# Reading an arginine and tryptophan surface: designing a minibinder for a DUF5655 protein

The patch of target covered by this binder has two characters. Its strands carry a row of arginines with a lone glutamate among them, so much of the surface is positively charged. The loops beside them hold three tryptophans, broad and greasy, and a short stretch of helix adds one more arginine and a threonine. A good partner has to satisfy both the charge and the grease.

The target is a DUF5655 domain-containing protein from an unclassified member of the Euryarchaeota. The binder is a 79-residue minibinder built from three helices.

Target sequence: MTAWKRAGREPRQLINEWLASLQRVAAERGDHVVMRVNRNWIAFRSENQRRAFAEIRPTRYRVEVFILPERRSLSDPAGIARPSPRTQGWNWFRTKFHVVGNGHGKAALSLIRQSYTSPSVRTSRSRMRTKGRQSRLETAVSRDGGIVDEDDK

Starting binder sequence: GILDTLSPESAAVVRRFLELFHIRSAAKDRVQAGIEPDESEEVANAAFQEYFDIINQYDGPTKAELIKDFEIAVDEEAQ

In the starting model, helix 1 and helix 2 do most of the work. Binder residues F21, F48, Y51 and F70 pack on target W90, while D38, E41 and D53 pair with target arginines. Every structure and binding effect described here was computed, not measured, and would need experiments to confirm it.

## Around W41 and W90

The first design carried Q32V + F48R + Y51F, and its computed binding went down sharply. The starting design therefore stayed the working design. Q32 had packed on target W92 and R122, F48 on W41 and W90, and Y51 on W90. With all three changed, the model no longer settled on a binding pose it could trust. A likely contributor is F48R, which put a positive charge where a greasy ring had met two tryptophans, on a surface already rich in arginine. The three mutations were never separated, though.

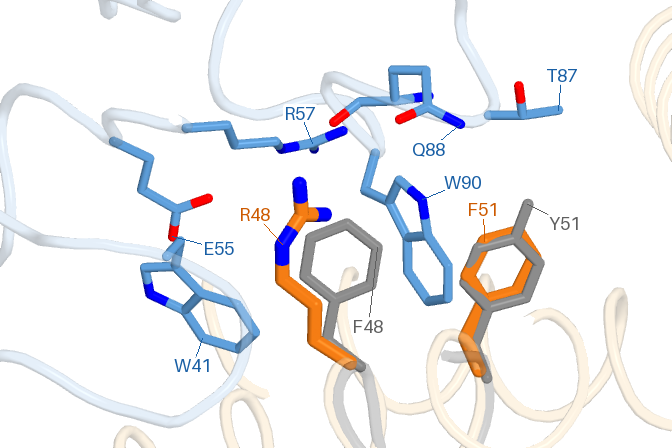
Close-up of F48R and Y51F, laid onto the earlier pose, with the old side chains in gray, the new ones in orange and target residues including W41, R57 and W90 in blue. Dashes in these pictures mark polar contacts in a single prediction; the description keeps to bonds found in a majority of the models.

Next came E36D + F48L, a pair predicted to boost binding, and it became the working design. Position 36 lies in a loop and touched nothing steadily before or after. L48 kept the packing on W41 and W90, perhaps because leucine is smaller than phenylalanine but still greasy. The pose also shifted: K28 gained a salt bridge with target E55 and F21 gained packing on N91, while E41 lost its salt bridge with R36. The credit belongs to the pair, not to either mutation alone.

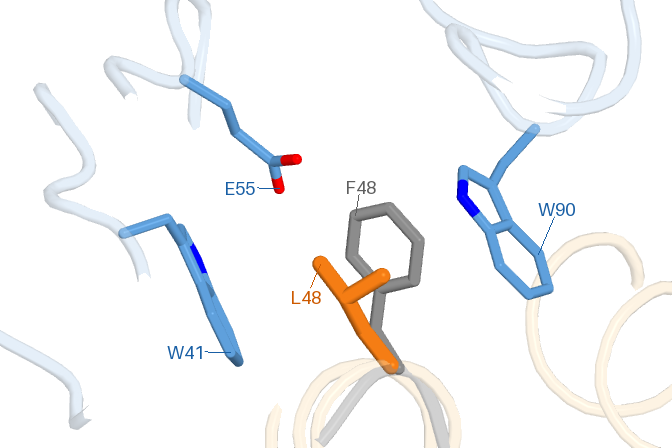
Close-up of F48L, with the old binder laid onto the new pose, beside target residues W41, E55 and W90.

## T87, the arginine strands and the ends of the helices

E71Q, on helix 3, was tested alone and was predicted to diminish binding, so it was not kept. E71 had packed on target T87. Q71 still did, and added a hydrogen bond to the same residue, while E41 picked up one to the backbone of A52. On paper that is a richer interface. The contacts don't explain the drop, although the loss of a negative charge near an arginine-rich surface may have played a part.

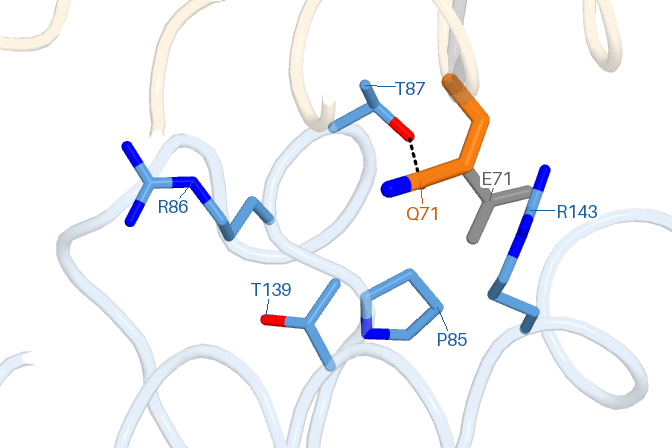
Close-up of E71Q, with the old binder laid onto the new pose, beside target residues P85, R86 and T87.

The design with R16Y + F21L + E41R fared much worse, its computed binding falling a long way, and the working design stood. R16 had no steady contact with the target. F21 had packed on R86, W90 and N91, and E41 had held a salt bridge with R45. The modelled pose lost its confidence. E41R would be expected to set two positive charges against each other, but the trio doesn't show which mutation did the damage.

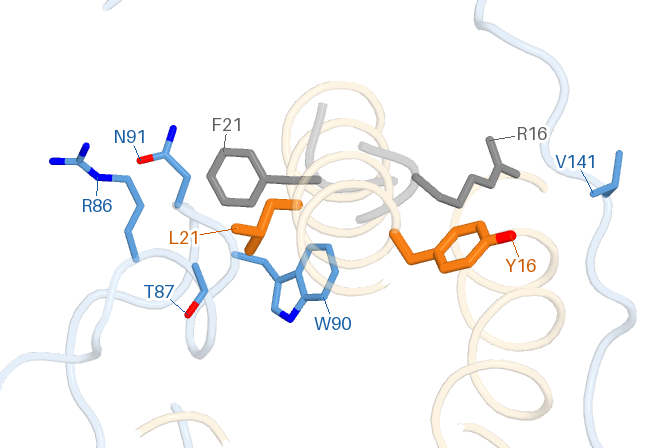
Close-up of F21L and R16Y, laid onto the earlier pose, near target residues R86, W90 and N91.

E42K reversed a charge on helix 2, and computed binding stayed about level. The working design was left unchanged. E42 had formed a salt bridge with target R36, and K42 made no steady contact. Swapping a negative side chain for a positive one beside an arginine might be expected to hurt. That it didn't suggests this particular salt bridge added little to the prediction.

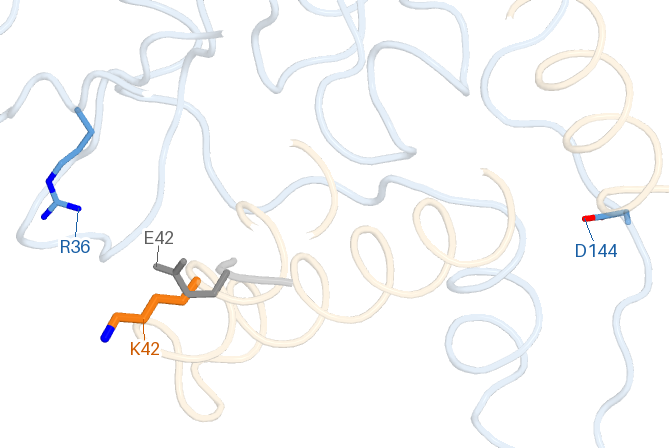
Close-up of E42K beside target residues R36 and D144.

With D29A + R30K + A78E, computed binding went down, and the design was set aside. Position 29 only grazed W92 in both versions, and position 30 touched nothing steadily. On helix 3, A78 had just brushed R86, while E78 packed on it and formed a salt bridge. Meanwhile the pose moved, and L20 lost its packing on W90 and F21 its packing on R86. One added charge pair may not have paid for that lost packing.

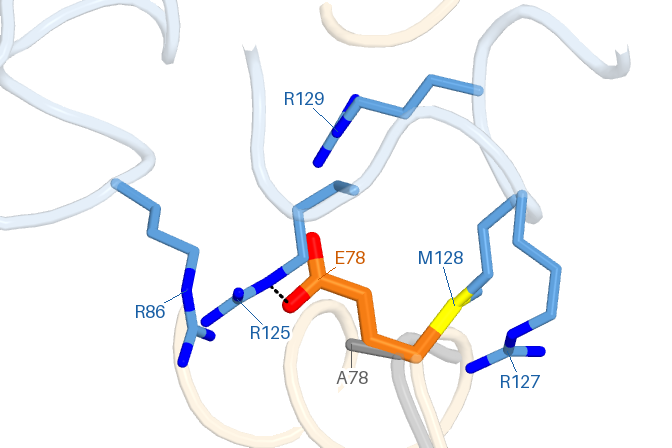
Close-up of A78E, with the old binder laid onto the new pose, near target residues R86, R125 and R127.

## Helix 3 beside T87, and the far side of helix 1

E71M returned to the T87 contact with a greasy side chain, and computed binding fell heavily. The working design kept E71, which packed on T87. With methionine there, the model gave no dependable pose. Methionine is similar in length to glutamate but has neither its charge nor its hydrogen-bonding ability, which may be why it suited this spot poorly.

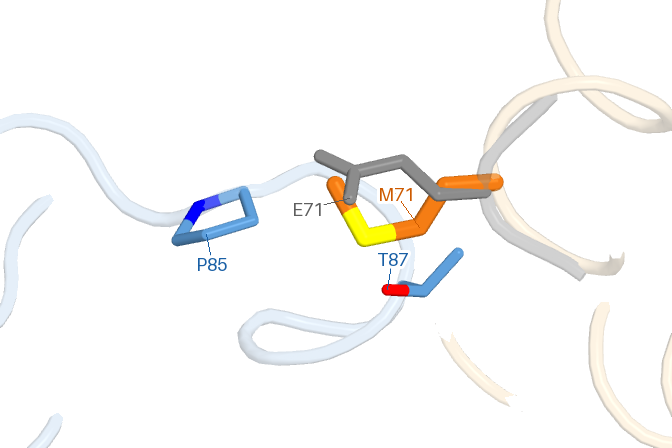
Close-up of E71M, laid onto the earlier pose, beside target residues P85 and T87.

R16M changed one helix 1 residue, and it too was predicted to diminish binding by a wide margin. R16 stayed in the working design. It had made no steady contact with the target, yet the confident pose disappeared without it. The contacts offer no reason. The result does mean that R16Y could have harmed the earlier trio.

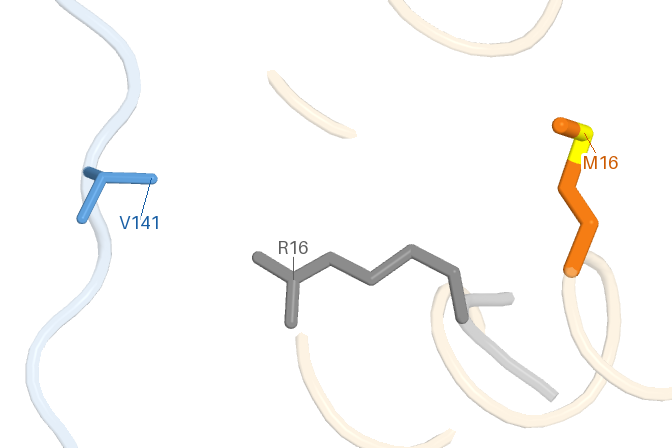
Close-up of R16M, laid onto the earlier pose, near target residue V141.

G1S + L18R + E71Q brought glutamine back to position 71 with two companions, and this time computed binding went up. All three mutations were carried forward. Q71 packed on T87 and hydrogen-bonded both to its side chain and to its backbone. Neither S1 nor R18 touched the target steadily. Since E71Q alone had lowered the prediction in the same working design, the companions seem to matter, but the contacts don't show how.

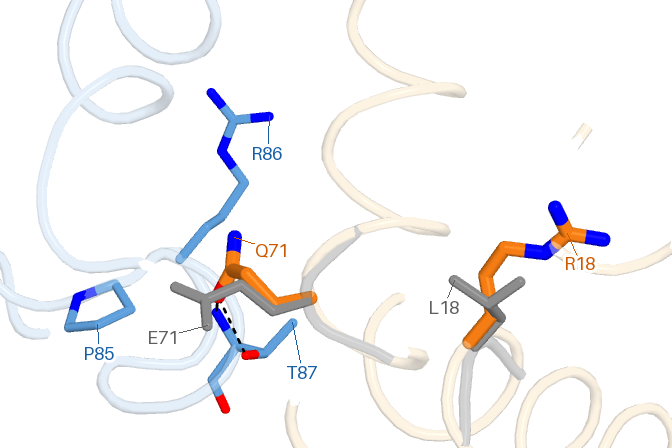
Close-up of E71Q and L18R, with the old binder laid onto the new pose, beside target residues P85, R86 and T87.

## From N91 across to R86

S25A removed a single hydroxyl from helix 1, and computed binding went down. S25 was retained. It had hydrogen-bonded to target N91, whereas A25 could only graze W90. Q32 gained a hydrogen bond to S120 as the pose shifted, but that didn't restore the prediction. The plain reading is that a small polar side chain suits N91 better than a bare methyl group.

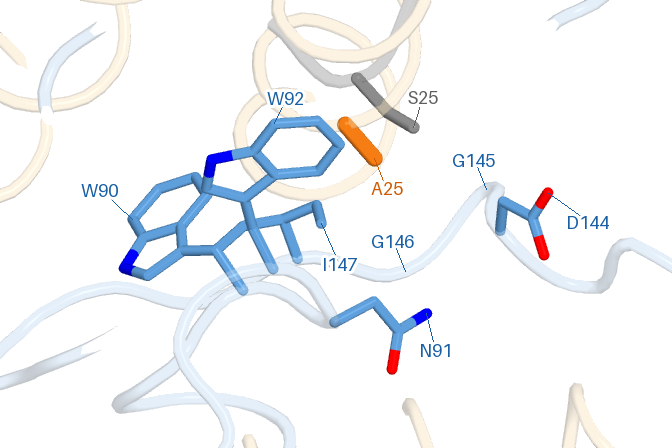
Close-up of S25A near target residues W90, N91 and W92.

The design with Q71E + D75E + A78E added negative charge along helix 3, and it came out about even with the working design, which was kept. E71 held the same contacts with T87 that Q71 had made. D75 had only brushed R86, and E75 lost even that, while E78 gained a salt bridge with R86. The charge pair may simply have offset small losses elsewhere. As before, linking position 78 to R86 brought no predicted gain.

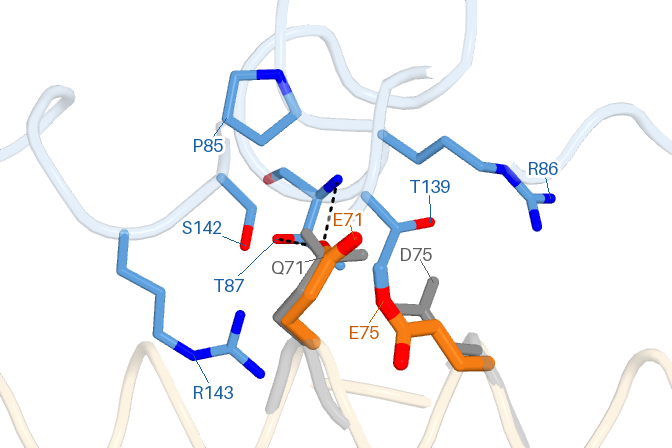
Close-up of Q71E and D75E, with the old binder laid onto the new pose, near target residues P85, R86 and T87.

Y51F + A64R + V74A spanned helices 2 and 3, and computed binding dropped steeply. None of the three was kept. Y51 had packed on W90 and V74 on T87, while A64 had no steady contact. The model again found no pose it could trust. Alanine is smaller than valine and may have left T87 poorly covered, but the mutations can't be told apart.

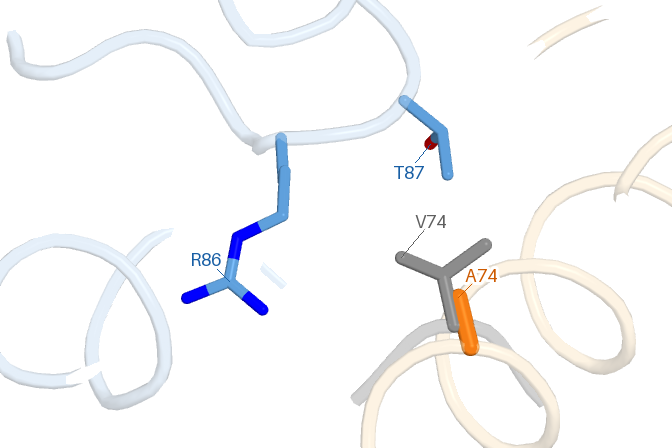
Close-up of V74A, laid onto the earlier pose, beside target residues R86 and T87.

## The aromatic residues of helices 1 and 2

F21I + F52Y altered two rings at once, and the pair was predicted to diminish binding severely. Both phenylalanines stayed. F21 had packed on R86, T87, W90 and N91, and F52 on N40, W41 and R57. Confidence in the pose was lost. Isoleucine is greasy but has no flat ring to set against W90, and that may have counted, though F52Y could equally be responsible.

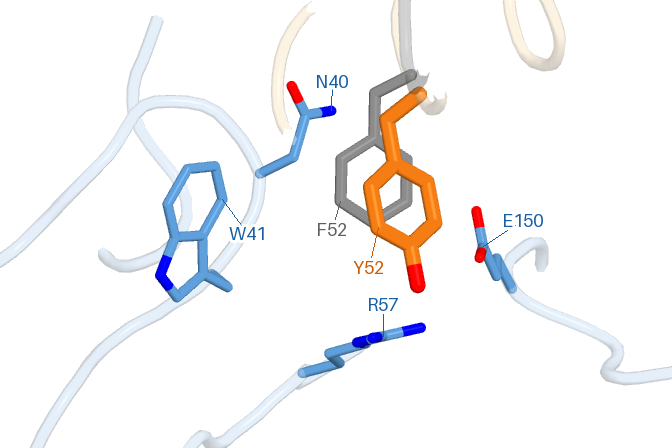
Close-up of F52Y, laid onto the earlier pose, beside target residues N40, W41 and R57.

F21Y + D75Y kept a ring at position 21, yet computed binding again went down by a large amount. The working design held its place. F21 had the same four neighbors as before, and D75 lightly touched R86. No reliable pose emerged. Tyrosine's extra hydroxyl may be unwelcome in a closely packed spot, but D75Y also removed a negative charge near an arginine, so the cause remains open.

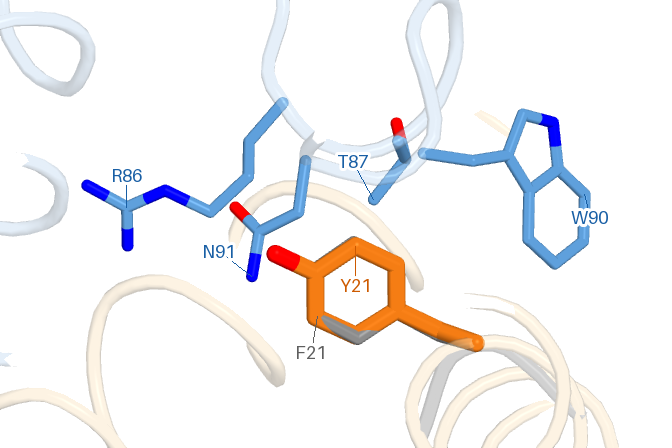
Close-up of F21Y, laid onto the earlier pose, beside target residues R86, T87, W90 and N91.

## Helix 3 and the W92 end

K68R exchanged one positive side chain for another on helix 3, and computed binding fell far below that of the working design. K68 was kept. Neither version touched the target steadily, and E41 even gained a hydrogen bond to the backbone of A52. Nothing in the contacts accounts for so large a drop.

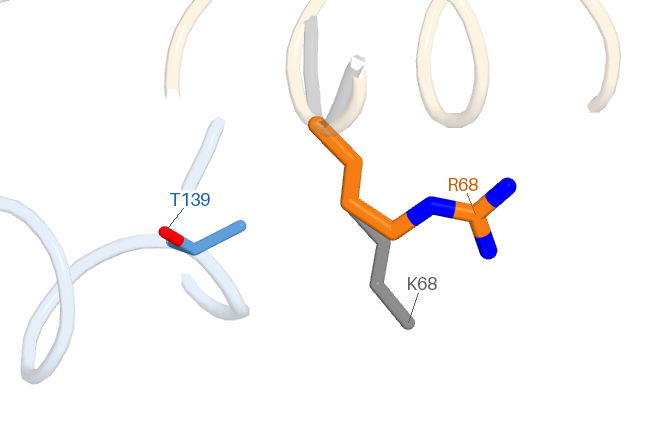
Close-up of K68R, with the old binder laid onto the new pose, near target residue T139.

Q32E + K63P + F70M was another combination that sent computed binding down steeply, and it was dropped. Q32 had packed on W92 and F70 on T87 and W90, while K63 had no steady contact. The modelled pose could not be relied on. Proline often disrupts helices, so K63P is a reasonable suspect, but the other two mutations touched the interface directly and can't be cleared.

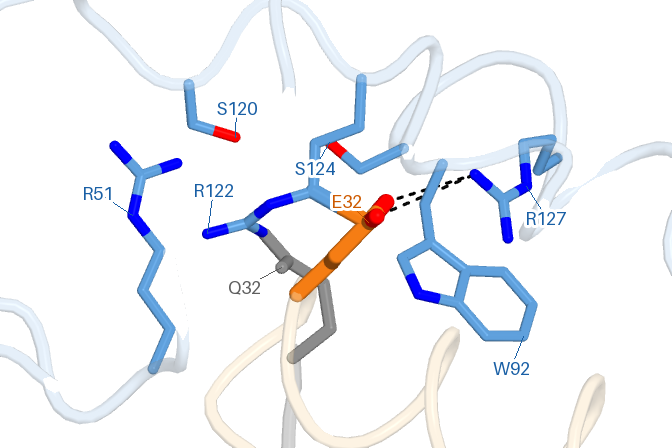
Close-up of Q32E near target residues R51, W92 and R122.

K28F replaced a charged helix 1 side chain with an aromatic one, and it was predicted to boost binding. It joined the working design. K28 had formed a salt bridge with E55 and packed on W92. F28 gave up the salt bridge but packed on both W92 and F93. E41 also gained a hydrogen bond to the backbone of A52, while L20 lost its packing on W90. The likeliest reason is that a greasy ring suits these two aromatic residues better than lysine does.

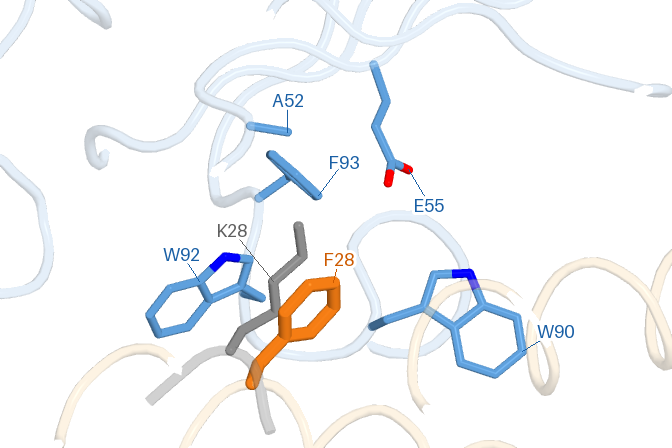
Close-up of K28F near target residues E55, W92 and F93.

That left the K28F design as the best overall, with computed binding far above the start. It carries six mutations: G1S, L18R, K28F, E36D, F48L and E71Q.

Final binder sequence: SILDTLSPESAAVVRRFRELFHIRSAAFDRVQAGIDPDESEEVANAALQEYFDIINQYDGPTKAELIKDFQIAVDEEAQ

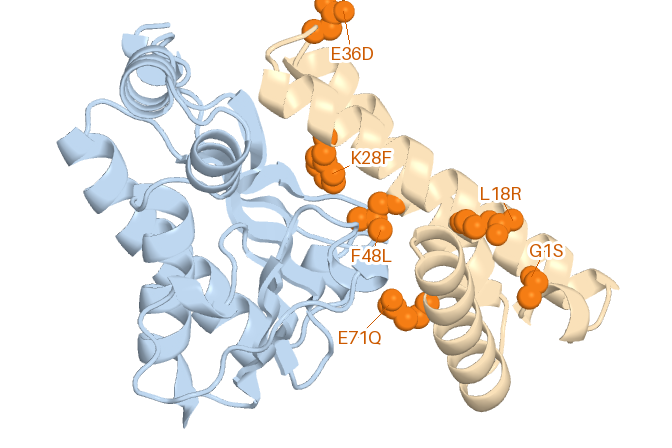
The whole final complex, with the target in pale blue, the binder in pale orange and the side chains that differ from the start shown as orange spheres.

## What this target wants from a binder

The predictions favor greasy side chains over the tryptophans. F21, Y51 and F70 cover W90, L48 bridges W41 and W90, F52 rests on W41, and F28 reaches W92 and F93. Only K28F was tested alone. Leucine at position 48 did well in company, and every design that altered F21, Y51, F52 or F70 fell sharply, but always with other mutations present. Keeping those four is the cautious choice.

Around the arginines, the model prefers negative side chains: D38 pairs with R50, E41 with R45, D53 with R39 and D75 with R86. Not every such pair seems to matter. Losing the one between E42 and R36 changed little, and adding one from position 78 to R86 never helped.

Between these regions, small polar contacts have a place. S25 should keep its hydrogen bond to N91. At position 71, beside T87, a polar side chain is favored over methionine, but the choice between glutamate and glutamine depended on the rest of the design.

The predictions advise against greasy substitutions at position 71 and against disturbing R16 or K68, even though neither residue touches the target steadily. They also caution against judging a design by its contact list. The hydrogen bond from E41 to A52 appeared in designs that rose and in designs that fell.